Biochemist: What surface does this minibinder cover on its target, a rhamnose mutarotase from Dikarya?

The target sequence is: MTDHQKNTSTPSREAKRVCQVITIKAKYLDEYKQIHANAWPGVLDGLRRSHIIDFSIHFMPSPPYPATPQSTKHAGGGERDADPIAGLLITTFEYLGDDLEGDMARLAEDEETRRWWKLTDGMQKSLIEGATGSQDGPWWYECEEVFRME

The starting binder, 93 residues long, is: MSNEGKTKAQQRLEEYMRKVGKAIRDYRDFASIAKGTFTDRAKSLLQNANEYSEEEVERRFEEYFESYVERMAEIEEDFREELEEAYEEYLAS

Folding the sequences together gives this model.
Amino acid sequence: MTDHQKNTSTPSREAKRVCQVITIKAKYLDEYKQIHANAWPGVLDGLRRSHIIDFSIHFMPSPPYPATPQSTKHAGGGERDADPIAGLLITTFEYLGDDLEGDMARLAEDEETRRWWKLTDGMQKSLIEGATGSQDGPWWYECEEVFRME
Amino acid sequence: MSNEGKTKAQQRLEEYMRKVGKAIRDYRDFASIAKGTFTDRAKSLLQNANEYSEEEVERRFEEYFESYVERMAEIEEDFREELEEAYEEYLAS
């Protein structure tokens, strides 16, 4: 297993690439697209202050595969229909700072960012077991980088 | 900024009012977004109405309206919960 595709030293401080994925609920896909077409200036400023550049979100529709069986325990029988998933959101960005944990901690205290996450967290369903939201721990699943060409 | 030695009671009330103001702002903004999403979907449906039967147009419009109603109910519930939480925190402070 290659932990690093290149044997050469890559300057991690200068450019750290992040790729994260989460699912999007079908009933919120149109709203999600609309709010990102008109993203709040304060949210964008927060990302810039965190030394984040080249930020993009892509949508991949789910293929028509059989769903993972839902628990339908007869004893608990009050579960409602699950919110259907439209597919994956894929976020990529480059980080140019030198203290990612510090920048993320400061970003999480920004009022406008917290208002934005309150809006978007409800549209998404995390792939991380036990996740509850952006402010309470990991929310987006971080993908392993398997190849990069300069 | 507390330049005049605000009392504990004043600080508690100011914090409560700030949380209520934030909840009101969130409600306004989120409701505006929900309305915009519905109107955009309805507008797109009208622009493409010739691609569907009248029955399909009506079905899609009803679906969009029901989604809007559900979204507003969620926003209103969140708003009520935030107001209740702010008050409970005030009483506990």

Structural biologist: Two binder helices lie across a mostly helical patch. The target offers charged side chains, including K27, D30, E31, E111, R115 and K118, alongside aromatic and aliphatic ones such as Y28, I35 and L119. Every structure and every verdict on binding here is computed rather than measured.

Biochemist: Each variant is built on the best design so far and compared with it. What does the replacement R71L do?

Structural biologist: It ranks lower. In binder helix 2, R71 rests against target Y28 and forms a salt bridge with target E31. Leucine cannot make that bridge, a likely cost, though the variant's placement is too uncertain to show its contacts.

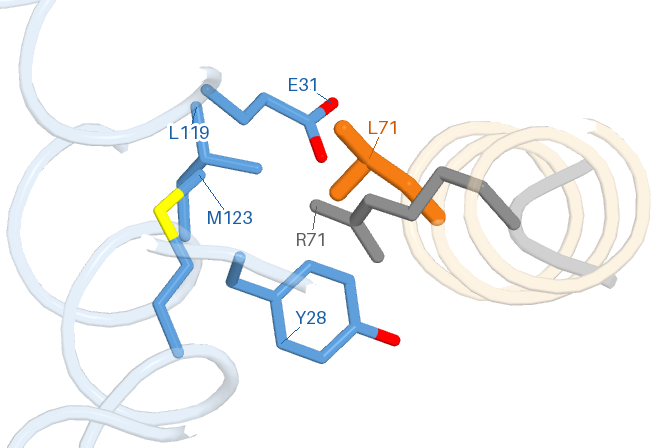
R71L is shown with target Y28, E31, L119 and M123, the old side chain in gray, the new in orange and target residues in blue. Each close-up shows one of several predicted models, with close polar atoms joined by dashes; the text counts only contacts that most of the models share.

Biochemist: What about R25L, F30A and E82L together?

Structural biologist: The predicted effect is negative. In helix 1, binder R25 pairs with target E111, and binder F30 lies against target K118 and L119. In helix 2, binder E82 pairs with target K118. The replacements remove both charges and the ring, but no reliable complex emerges, and the blame cannot be divided.

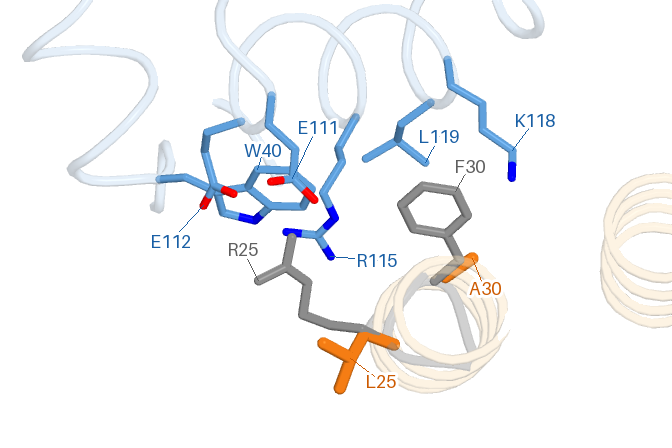
F30A and R25L are overlaid on the earlier pose, near target W40, E111, R115, K118 and L119.

Biochemist: And D29Y, I33T and E70T?

Structural biologist: That set is expected to hurt. Binder D29 forms a salt bridge with target R115, binder I33 sits against target E31 and I35, and binder E70 grazes target K27. Losing charge and nonpolar surface could explain it, although the new contacts are uncertain.

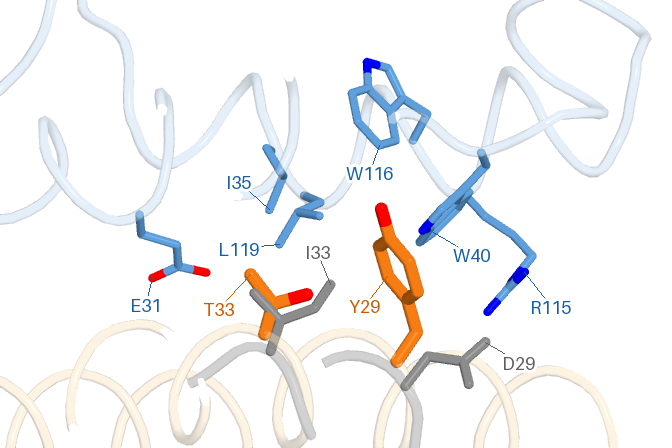
I33T and D29Y are overlaid on the earlier pose, near target E31, I35, W40 and R115.

Biochemist: How does D78M fare?

Structural biologist: It gives a poorer predicted binder, so the starting design stays. Binder D78, in helix 2, has no consistent target partner, and the variant cannot be placed reliably. The contacts do not explain this result.

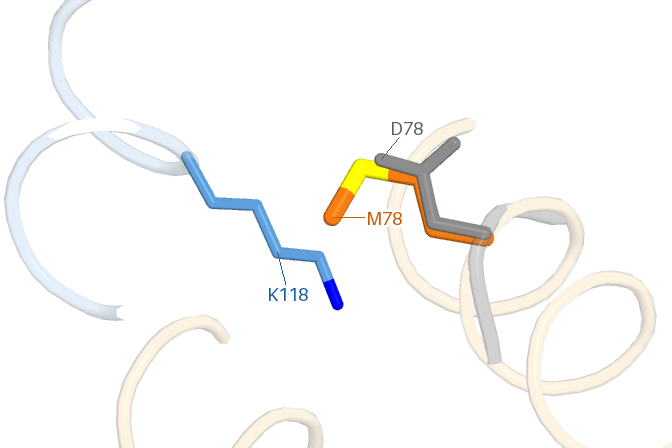
D78M is overlaid on the earlier pose, beside target K118.

Biochemist: What does Q10E do?

Structural biologist: It ranks higher and is carried forward. Neither glutamine nor glutamate at this helix 1 position keeps contact with the target, so the interface offers no direct explanation.

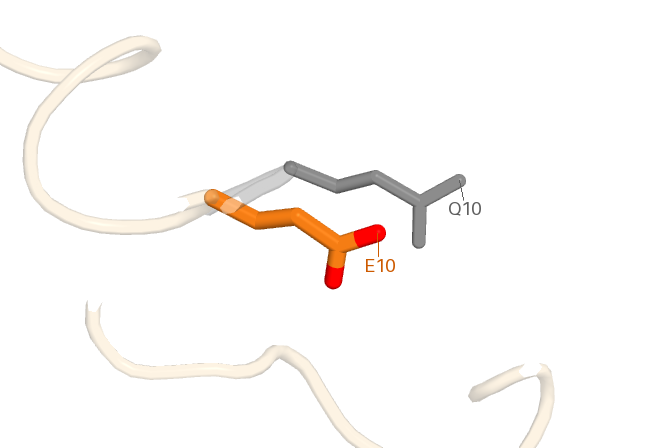
Q10E is shown with no target residue close enough to draw.

Biochemist: And D40Q?

Structural biologist: The predicted effect is positive, and it joins Q10E in the best design so far. Old and new side chains alike only brush target Q34 from helix 1. Removing a negative charge may suit this acidic stretch of the target, but the contacts show no clear cause.

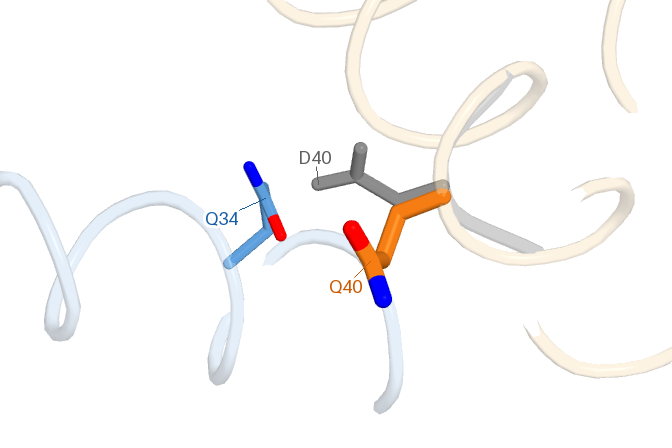
D40Q is shown beside target Q34.

Biochemist: What happens with F30L, R41Y and E74D?

Structural biologist: The variant ranks far lower. Binder F30 now touches target W40 as well as K118 and L119. Binder R41 forms a salt bridge with target D30, while binder E74 pairs with target K27 and hydrogen-bonds to target Y28. A smaller hydrophobe, a lost charge or a shorter acid could each matter, and there is no trustworthy new arrangement to inspect.

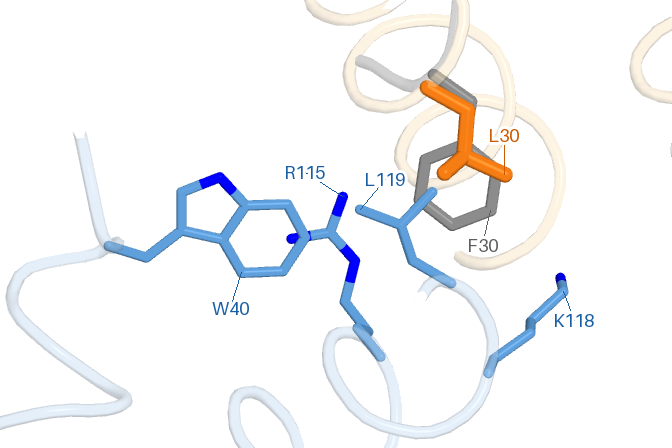
F30L is overlaid on the earlier pose, among target W40, R115, K118 and L119.

Biochemist: What about E82Y alone?

Structural biologist: It is predicted to impair binding severely, leaving the binder's position unresolved. Tyrosine lacks the charge that pairs binder E82 with target K118. Since nothing else changes, this suggests that the salt bridge matters, though the ring may also fit badly.

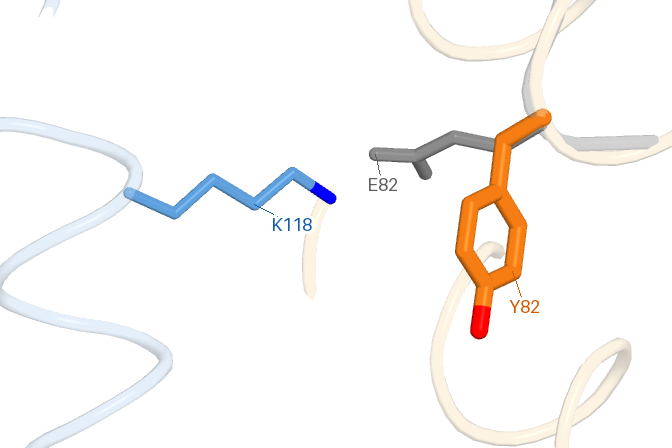
E82Y is overlaid on the earlier pose, beside target K118.

Biochemist: And K22M, R25K and R41K?

Structural biologist: Together they are predicted to improve binding, and all are kept in helix 1. Binder K22 only skims target E111, whereas methionine lies against target R115. Binder K25, like the arginine just before this change, pairs with target E112 and leans on target R115 despite their like charges. Binder K41 preserves the salt bridge to target D30. An uncharged neighbour for target R115 may be the benefit, but this variant cannot single out one replacement.

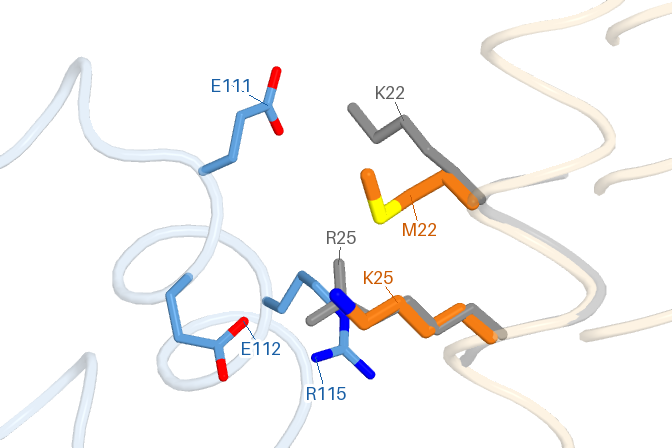
R25K and K22M are shown with target E111, E112 and R115.

Biochemist: How do K25Q, R71K and E82D fare?

Structural biologist: The predicted effect is strongly negative, with no dependable docking. Glutamine removes the charge facing target E112. The other replacements keep their charges but shorten the reach toward target E31 and K118, respectively. Any of these changes might contribute.

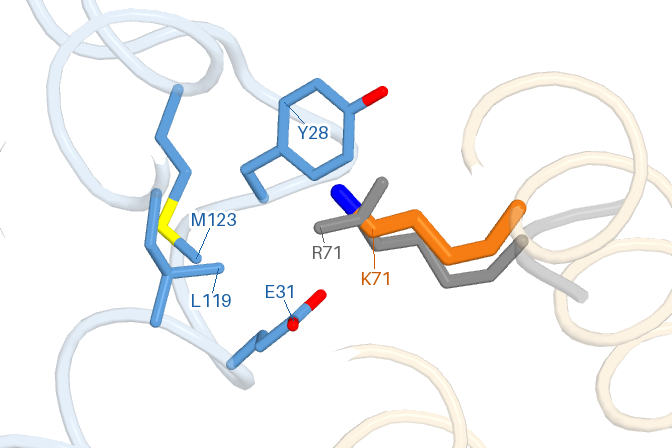
R71K is shown with target Y28, E31, L119 and M123.

Biochemist: What does R71K do by itself?

Structural biologist: It makes a far poorer predicted binder, again without a settled placement. Arginine's long side chain and flat guanidinium group may let it meet target Y28 and E31 at once. Both leucine and lysine lose here, suggesting that neither hydrophobicity nor positive charge is enough.

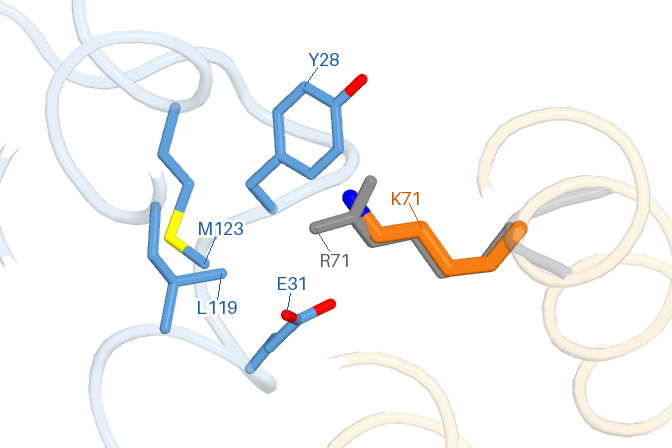
R71K is overlaid on the earlier pose, near target Y28, E31, L119 and M123.

Biochemist: And D26E?

Structural biologist: It is expected to hurt greatly. From helix 1, binder D26 forms salt bridges with target R115 and K118. Glutamate has the same charge, but its extra methylene may push the carboxylate out of position. That is an inference, since the new geometry is unreliable.

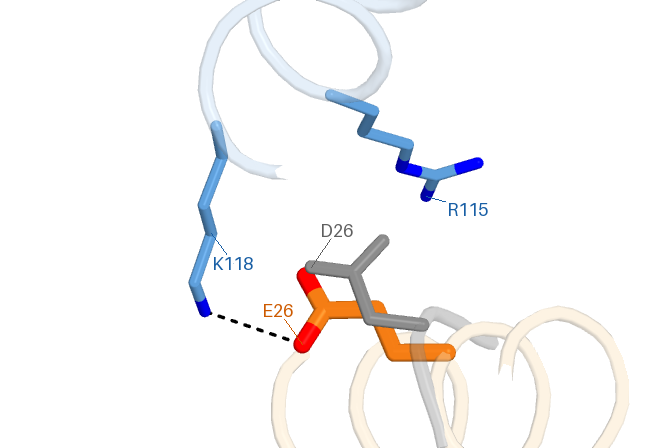
D26E is shown with target R115 and K118.

Biochemist: What does D78M do on the best design so far?

Structural biologist: This time it ranks higher and is retained. The aspartate has no lasting target contact, whereas methionine lightly touches target K118. Elsewhere, binder E70 gains a salt bridge with target K27, so the benefit may be indirect. The same replacement ranks lower in the starting design, so its effect appears to depend on the surrounding sequence.

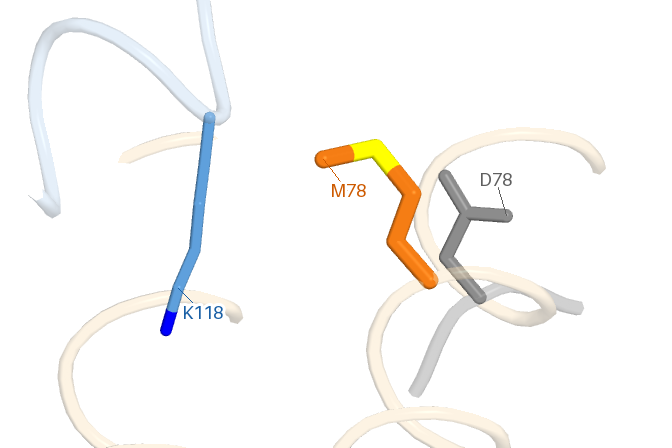
D78M is shown beside target K118.

Biochemist: What about S67A?

Structural biologist: The predicted effect is neutral, and serine stays. Neither side chain engages the target consistently from this helix 2 position, which fits the result.

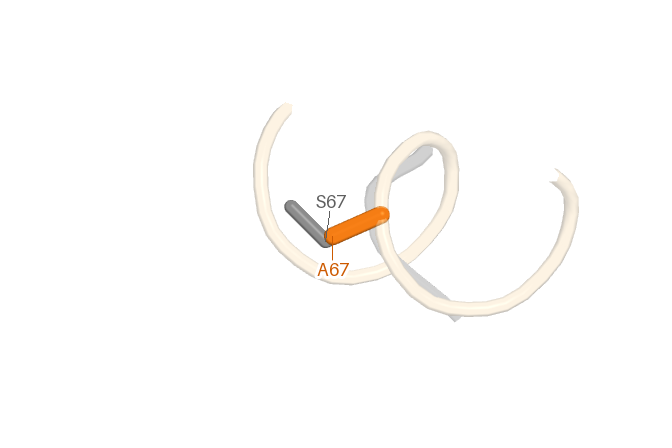
S67A is shown with no target residue near enough to draw.

Biochemist: And K41R, restoring the original residue?

Structural biologist: It ranks about the same, so lysine remains. Both side chains lie against target D30 and form a salt bridge with it. This suggests that the earlier combined gain owes more to K22M, R25K or both than to R41K.

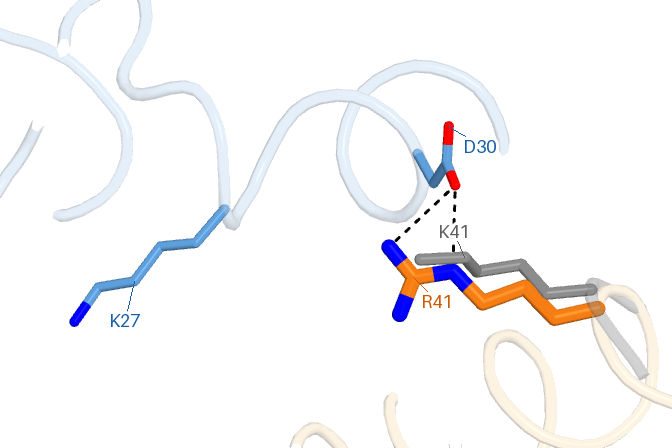
K41R is shown with target K27 and D30.

Biochemist: What happens with D26T, F30K and E82I?

Structural biologist: That variant ranks far lower. It removes the acids that pair with target R115 and K118, and puts a charge where binder F30 meets target W40 and L119. Each change is plausibly harmful, but the complex is too uncertain to tell their effects apart.

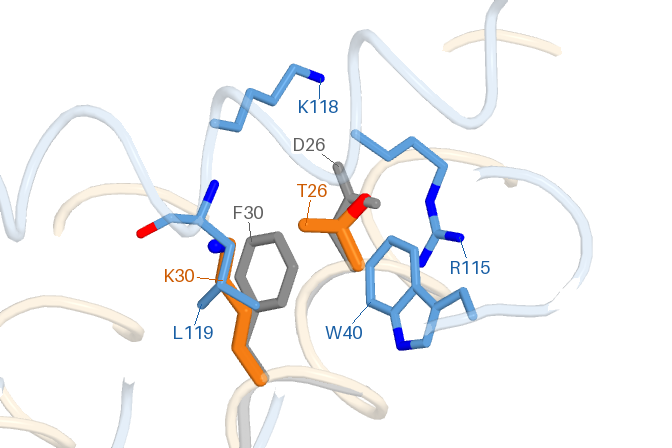
F30K and D26T are overlaid on the earlier pose, among target W40, R115, K118 and L119.

Biochemist: Which design is best overall?

Structural biologist: The one carrying Q10E, K22M, R25K, D40Q, R41K and D78M. It ranks far higher than the start, and its interface is predicted with confidence.

Its sequence is: MSNEGKTKAEQRLEEYMRKVGMAIKDYRDFASIAKGTFTQKAKSLLQNANEYSEEEVERRFEEYFESYVERMAEIEEMFREELEEAYEEYLAS

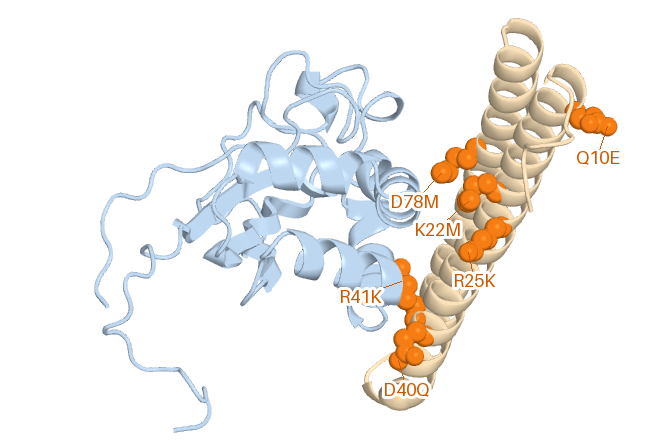
The whole final complex shows the target in pale blue and the binder in pale orange, with side chains that differ from the start as orange spheres.

Biochemist: So what does this target want from a binder?

Structural biologist: The predictions favor well-placed charges around a small hydrophobic centre. Binder acids D26, D29 and E82 face target R115 and K118, while binder E70 and E74 face target K27. Binder R71 meets target Y28 and E31, binder R18 pairs with target E111, and either lysine or arginine at binder position 41 serves target D30. Among nonpolar side chains, binder F30 covers target W40 and L119, binder I33 meets target E31 and I35, and binder M22 lies along target E111 and R115.

Single replacements argue most clearly for keeping aspartate at binder position 26, arginine at 71 and glutamate at 82. Support for binder F30, I33 and M22 rests on modelled contacts and combined replacements, and methionine at 78 is expected to help only in a suitable background. The predictions favor leaving the central charged pairs intact: avoid stripping their charges, and avoid assuming that a side chain of the same charge but a different length will do.